# Shaping a Minibinder Against a Treponema J Domain-Containing Protein

The target was a J domain-containing protein from Treponema, possibly represented here by only one domain. Its binding site combined helices and loops, with many aromatic side chains among charged ones.

Target sequence: MIKKDDNYALLGISPEASVAEIKTAFRKKAKLHHPDLIQYKTGEEKEKSESAMRLLLNAYQNILKEKTNSENPFDYFDFFSKKNPAESFDYRLWLLKKTDYESRAKLIFFDLFHGLEQSAVEEYNKRRSEAGGFYLSKYFNREDFMDCGFVLAEDLYFRGEYYESFLLLEEIFYLEKQKPYFKHFFPEVTDLIKSIIIDKLHRYVEDELAIDCYEAALELGFKKVDRANILKRMSEIYYRFGDSYKASQYVNEAMKLNPKLRGIKIIQNQLENHYDYN

Starting minibinder, 71 residues with three helices: MSFSDWPPGDPNLEEFLAAKEALKPKVQGIGIEKFPERYQKFVERLKAEGLSEEEILDKLADEVFFHLALR

Folding the sequences together gives this model.
């Protein structure tokens, strides 16, 4: 039997890990046993991978139970005569039948932690498209939002929904700066933000949405090289909007930060041609 | 909160309501100052919204039950 400390070691995390860190660690290790990676293995090797996956899943579930119990003032299961009310009561159906945004936010959280990530993302996207002003952070305490919001942002990122992913990650960024919660796990947040801002927005996100993200990103503490790239992308967008004055200002700021900025001559040439001699 | 979406006498609803009502005296008896900080901040927000002590107790019990149901 695996001891309590062995569960954390199996996932490669400390006992102080947040729920978001625990789920992320499980996802990364479980990926090693994905059918695409084991399909060429022999029957014995395949059995070993399946056994390792069962051990990982068991460690994950035990750690999650431990974390949620330790944050609860008392053990409610003994109180209810060994029946878990959530097992005998269809709590998901309860949440689903309710129309208020608090219940919808709880449904998203519930589904993310019960392996129903597709349903959670669909519900989130639907509520976000409505005029009612749905914001996930509005319905949770700080730590629950940070855990739920990060897991959701990561799922959105893998699905190519970079704008909504960035919005959640930005909220988490400022919450962590105000009072650390993720701590050593926080680079997972900033790495995703950097990937979105530097690598994804210019390829996959419409200018009108991308410009909002770039403008917000200037306040997130990017290094000079990355800030210069952000300003270059903003200049390209403002040029396409027909605002050559703003585009020129951003080119100039970018050149101040990184005089050797790659690709800047393209937008400089476009701005020079815009001022045709007349 | 309204339970009008559930038929009267639904055994699952009755079980939930019974569990919640049994939880309230335990929550009240502990006292909020002994709860983890996140519950204390939750209660502070409800007070700022103008909820009565009984309404806050009901909401706090819902929040504790939600965390149990995540398991």

All structures and binding outcomes below were computed, and none was checked by experiment. Each candidate was built on the running best, and its substitutions were carried forward only if predicted binding improved. Substitutions always refer to the binder.

## The amino terminus and helix 3

The first candidate, M1W, replaced a loop methionine that had no lasting contact with the target. After this substitution, the binder was predicted to hold on about as tightly as the starting design. The tryptophan found no steady partner either, which probably explained the indifference.

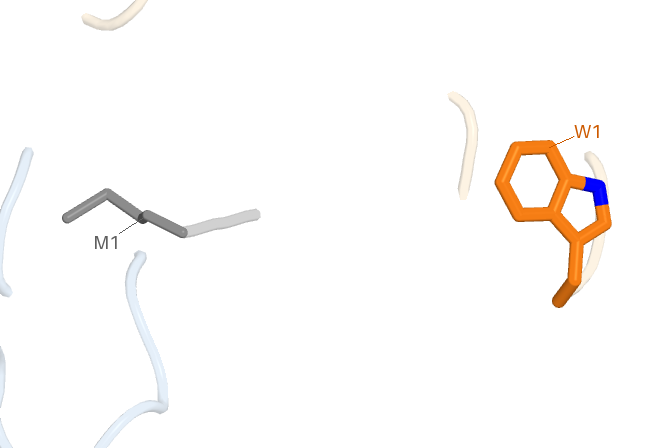
M1W is shown with the old binder laid onto the new pose, the old side chain gray and the new one orange; target residues, blue in close-ups, are too distant to appear. These views use one predicted model apiece and draw its polar contacts as dashes; the text follows the consensus of the predictions, so the two can differ.

F66R removed a helix 3 ring that lay against target Tyr91, Lys106, Phe109 and Phe140. Carrying it, the binder formed a weaker predicted interaction than the running best. No reliable pose emerged, plausibly because a positive charge suited neither the aromatic pocket nor its lysine.

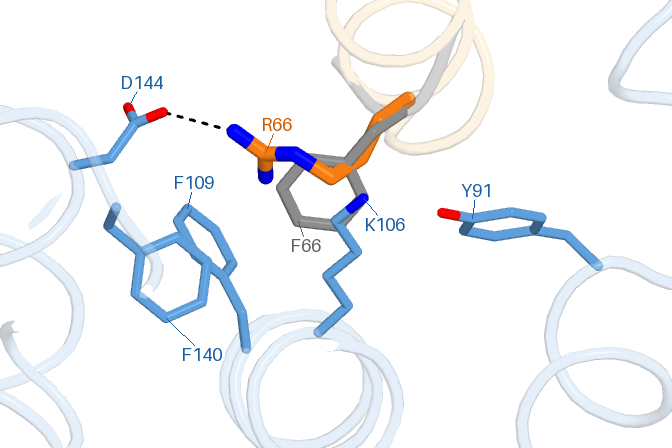
F66R is shown with target Tyr91, Lys106, Phe109, Phe140 and Asp144.

F35D+L70V changed a loop phenylalanine that grazed target Pro73 and a helix 3 leucine that rested on target Phe109. Modeling suggested that the binder retained its affinity. Its Val70 touched target Phe109 and Phe110, while binder Arg71 replaced Arg38 in a salt bridge to target Asp144. These small gains and losses may have balanced.

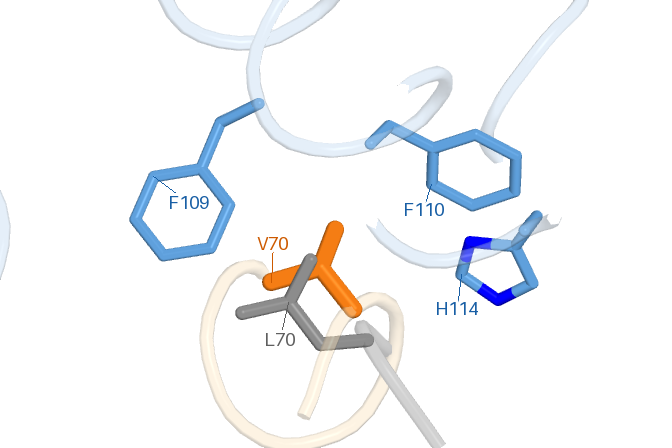
L70V is shown with target Phe109, Phe110 and His114.

## Charged side chains and the aromatic patches

In K26R+E37I+V64F, the old lysine lay on target Phe79, the glutamate paired with target Lys179, and the valine brushed target Asn72. Predicted binding stayed level with the running best. Binder Arg26 kept the lysine's contact and Phe64 spread over target Asn72, Pro73 and Phe74, but the salt bridge at binder position 37 disappeared. The added packing possibly offset that loss.

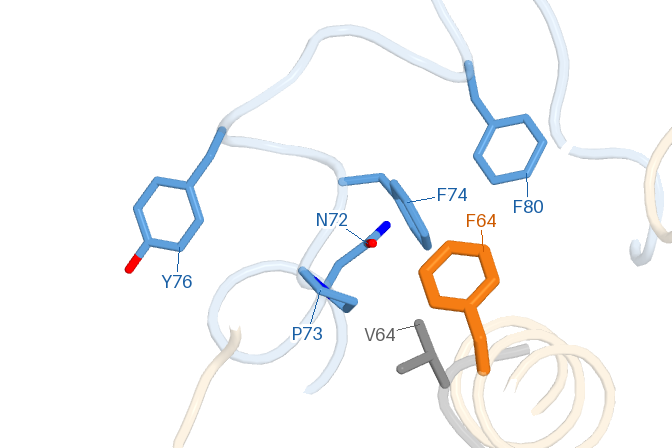
V64F is shown with target Asn72, Pro73, Phe74, Tyr76 and Phe80.

E15R+R38K altered a helix 1 glutamate that skimmed target Lys83 and Ser88, and a helix 2 arginine that paired with target Glu71 and Asp144 and touched Asn141. With this pair, affinity was expected to increase, and the candidate became the running best.

Binder Lys38 kept only the bridge to target Glu71, and Arg15 lightly touched target Ser88 and Phe89. Elsewhere, binder Asn12 gained a hydrogen bond to the backbone of target Asp90, and binder Phe65 reached target Ala86 and Phe89. Better seating against this target loop may have helped, although neither substitution could be credited alone.

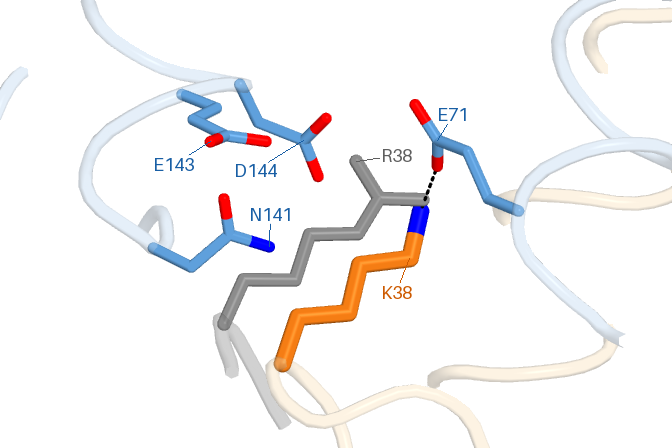
R38K is shown with target Glu71, Asn141, Glu143 and Asp144.

L70E put a charge in place of the leucine then touching target Phe109 and Phe110. The prediction flagged a possible affinity gain, and the substitution was carried forward. The pose shifted: binder Glu70 lay against target Tyr91 and Phe109, and binder Lys41 hydrogen-bonded to the backbone of target Ser137 and Phe140. Because the glutamate formed no salt bridge, the benefit may have come from repositioning.

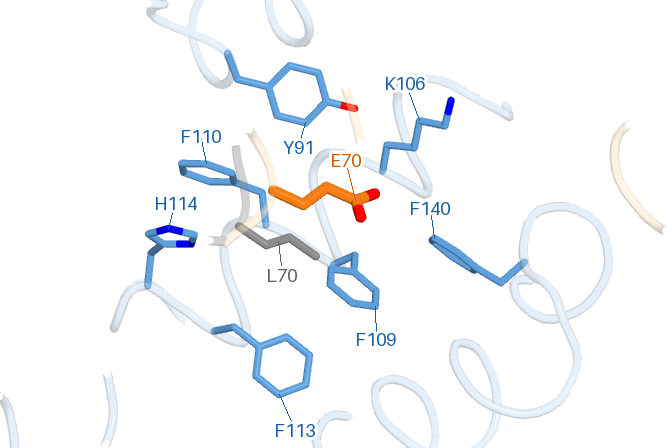
L70E is shown with target residues including Tyr91, Lys106, Phe109 and Phe110.

## The faces of helices 1 and 3

K26H+K41Y+F65L replaced a lysine on target Phe74, the lysine making those backbone hydrogen bonds, and a phenylalanine against target Pro85, Ala86 and Phe89. After these substitutions, the binder was predicted to hold on more loosely than the running best. In a shifted pose, its Leu65 met target Phe80, Phe89 and Tyr91, but its His26 and Tyr41 found no steady partners. The lost contacts offered a likely explanation without singling out one substitution.

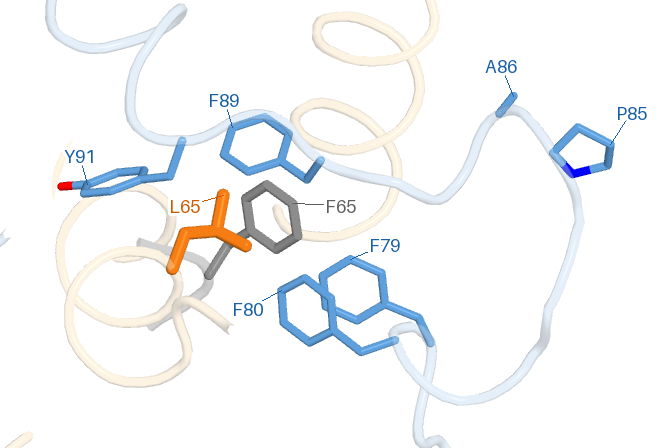
F65L is shown with target residues including Phe80, Pro85, Phe89 and Tyr91.

F65W alone enlarged the ring lying on target Pro85, Ala86 and Phe89. Carrying it, the binder formed a far weaker predicted interaction than the running best and could not be placed with confidence. The indole was probably too bulky for this space.

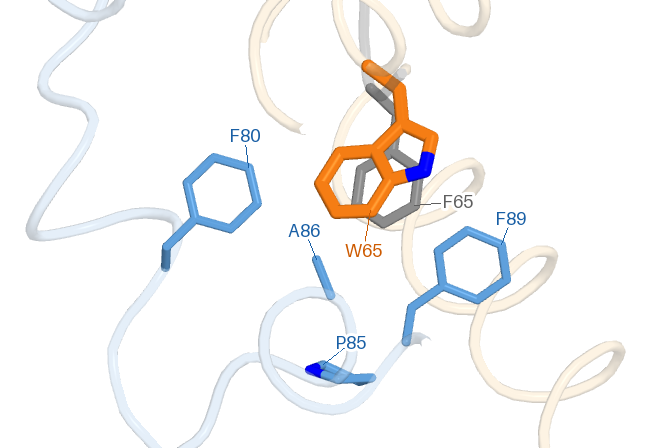
F65W is shown with target Phe80, Pro85, Ala86 and Phe89.

A69I enlarged a helix 3 alanine that touched target Tyr91. Modeling suggested a large loss of affinity, and the bound arrangement became uncertain. The methyl group likely allowed a close approach that branched isoleucine obstructed.

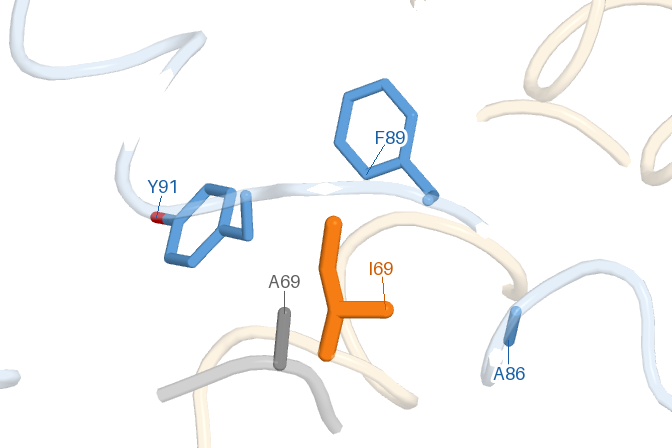
A69I is shown with target Ala86, Phe89 and Tyr91.

F3T+F16Y+V64I changed a loop phenylalanine without steady contacts, a helix 1 phenylalanine on target Phe89 and Trp94, and a valine on target Phe74. Predicted binding went down sharply. Yet binder Tyr16 and Ile64 kept the same partners, and Thr3 reached target Trp94. Binder Lys41 lost its hydrogen bonds, and burying the tyrosine hydroxyl may have been costly, but the contacts did not explain so large a drop.

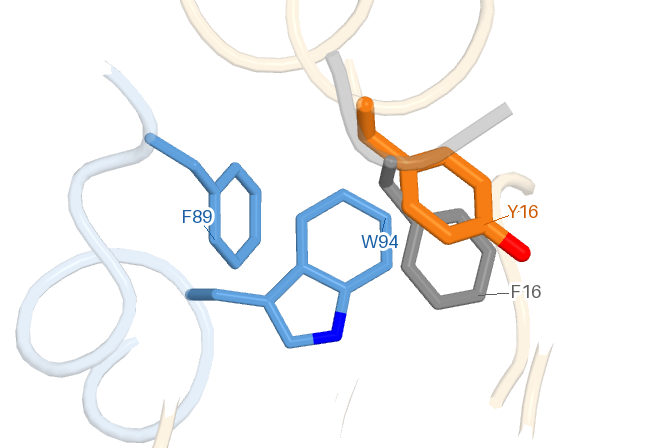
F16Y is shown with target Phe89 and Trp94.

In L23V+F65R+L68A, binder Leu23 had touched target Phe74 and Tyr76, Phe65 had covered target Pro85, Ala86 and Phe89, and Leu68 had met target Tyr76. With all three replaced, affinity was expected to decrease greatly. No dependable pose remained. Shrinking two nonpolar side chains while charging a third probably disrupted the hydrophobic face.

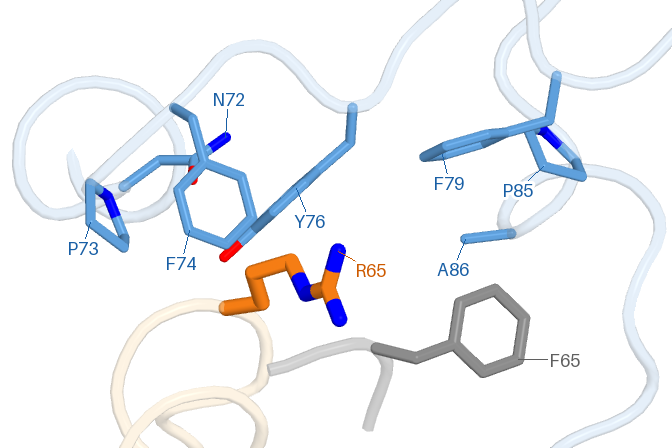
F65R is laid onto the earlier design's pose, with target residues including Phe74, Tyr76, Pro85 and Ala86.

## The terminal loops and helix 1

D5S+R71L replaced an aspartate whose backbone hydrogen-bonded to target Lys97, and the terminal arginine, which lay on target Phe109 and paired with Asp144. The prediction flagged a possible large affinity loss. Binder Ser5 bonded to the backbone of target Lys97, and Leu71 touched target Val19, Leu64 and Phe113. This packing apparently could not repay the lost polar contacts, including the terminal salt bridge and one between binder Arg45 and target Glu102.

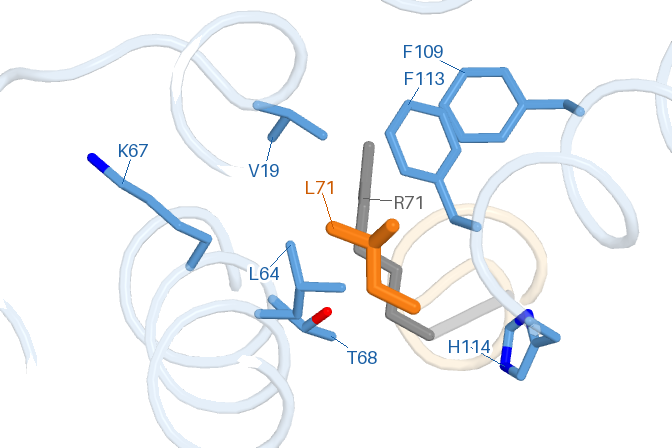
R71L is shown with target residues including Val19, Leu64, Phe109 and Phe113.

L23D+F42K introduced charges where a leucine rested on target Phe74 and Tyr76 and a phenylalanine just reached target Glu102. Afterward, the binder was predicted to hold on far more loosely than the running best, with no trustworthy pose. Aspartate likely suited the aromatic patch poorly, although losing binder Phe42 might also have disturbed the fold.

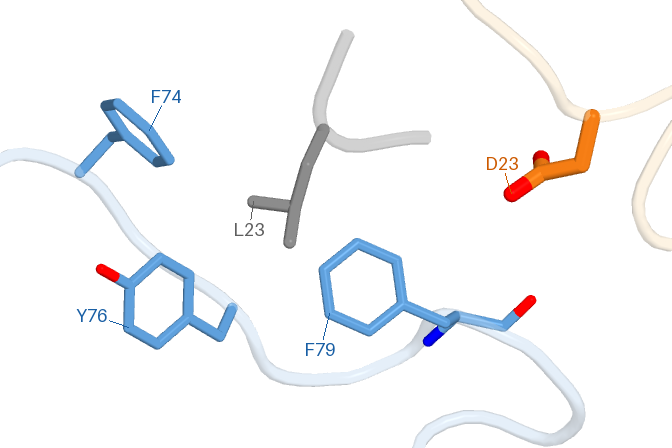
L23D is laid onto the earlier design's pose, with target Phe74, Tyr76 and Phe79.

A18G+R71K changed a helix 1 alanine with no regular target partner and the arginine engaging target Phe109 and Asp144. Carrying both, the binder formed a much weaker predicted interaction than the running best, and its placement was unresolved. Glycine may have destabilized the helix, or lysine may have failed to reproduce arginine's broad, flat contact surface.

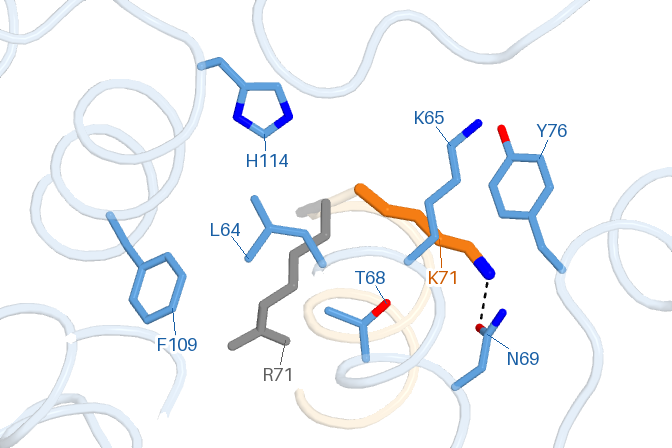
R71K is shown with target residues including Thr68, Asn69, Phe109 and His114.

## Around target Phe74 and Phe89

K26Y+V64L+E70L replaced two residues lying on target Phe74 and the glutamate against target Tyr91 and Phe109. Modeling suggested that the binder gained affinity, and this candidate became the running best.

The pose shifted, placing binder Tyr26 on target Phe77. Binder Leu64 covered target Asn72, Pro73 and Phe74, with a backbone hydrogen bond to that asparagine, while the restored Leu70 met target Phe113 and Cys148. Broader nonpolar packing plausibly helped. Since glutamate had earlier outperformed leucine at position 70, either the preference depended on the pose or the other substitutions outweighed the reversal.

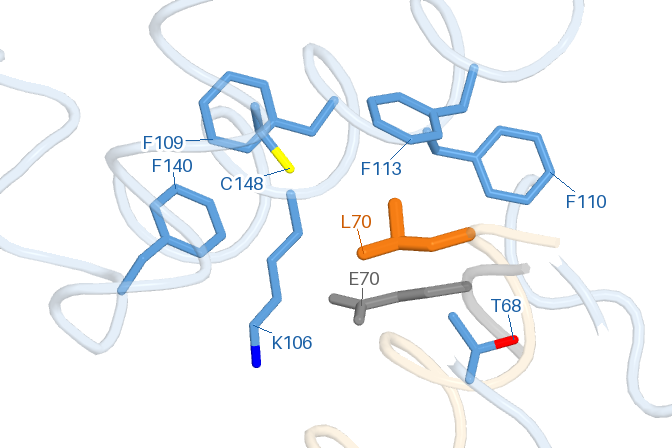
E70L is shown with target residues including Phe109, Phe110, Phe113 and Cys148.

R15F+E33K changed an arginine that touched target Phe89 and hydrogen-bonded to the backbone of target Phe79, along with a loop glutamate lacking steady contacts. Predicted binding went down. Binder Phe15 spread across target Phe80, Lys83, Pro85, Ser88 and Phe89, but the hydrogen bond vanished, and binder Ala19 and Leu23 left target Phe74. The new packing may have displaced more useful contacts.

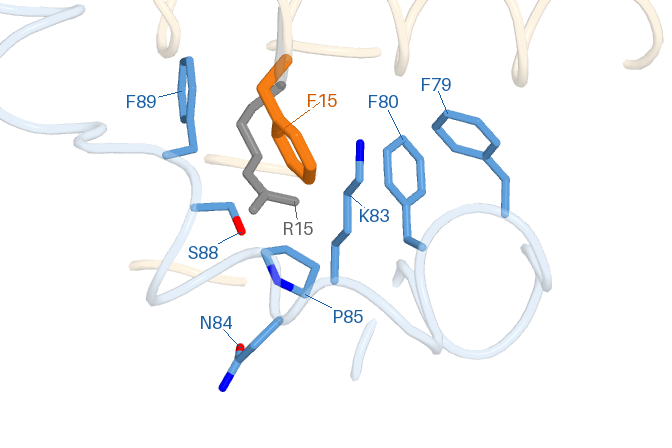
R15F is shown with target residues including Phe79, Phe80, Pro85 and Phe89.

W6F+R15Y+L64V replaced that same arginine, a tryptophan on target Leu93, Trp94 and Lys97, and the leucine spanning target Asn72 to Phe74. With these substitutions, affinity was expected to decrease. Binder Phe6 no longer reached target Leu93, Val64 lost target Asn72, and Tyr15 touched target Ser88 and Phe89 without the arginine's hydrogen bond. Any of these losses could have contributed.

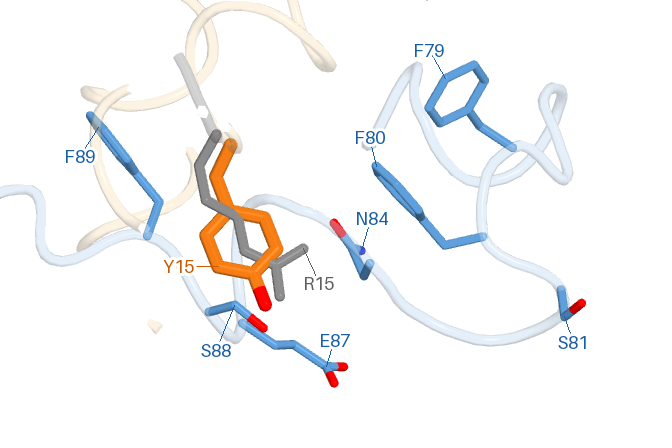
R15Y is shown with target residues including Phe79, Ser88 and Phe89.

## The whole interface

The best design overall came from the K26Y+V64L+E70L candidate. It differed from the start by E15R+K26Y+R38K+V64L, position 70 having returned to leucine. Its predicted binding was far better than the starting design's, and its interface was modeled with confidence.

Final sequence: MSFSDWPPGDPNLERFLAAKEALKPYVQGIGIEKFPEKYQKFVERLKAEGLSEEEILDKLADELFFHLALR

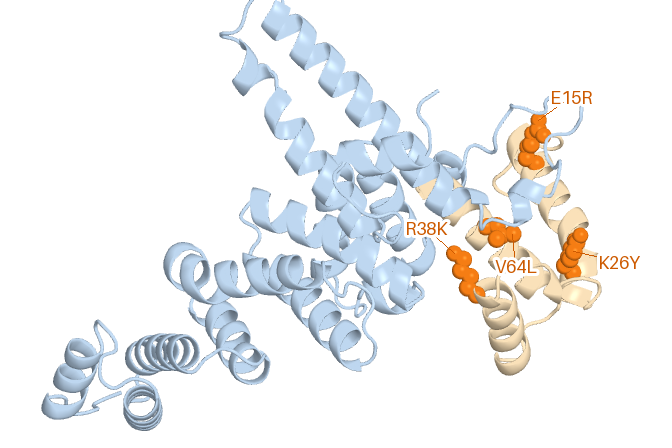
The final complex is shown with the target pale blue, the binder pale orange and the side chains that differ from the start as orange spheres.

The predictions favored a closely fitted nonpolar face on binder helix 3. Single substitutions gave the clearest support to Phe65 beside target Phe89, Phe66 in the pocket around target Phe109 and Phe140, and a small Ala69 against target Tyr91. Combined substitutions pointed more tentatively to binder Leu23, Tyr26 and Leu64 on the patch around target Phe74 and Phe77, and to binder Trp6 and Phe16 around target Trp94. Binder position 70 accommodated leucine, valine or glutamate, depending on context.

Around this core, the favored design kept specific polar partners: binder Arg15 with the backbone of target Phe79, Lys38 with target Glu71, and Arg71 with target Asn69 and Asp75, although none was tested alone. The predictions disfavored extra bulk at binder positions 65 and 69 and a positive charge at 66. They also went against combinations that put charge at 23 or 65 or replaced the arginine at 15 or 71, even where new nonpolar contacts formed.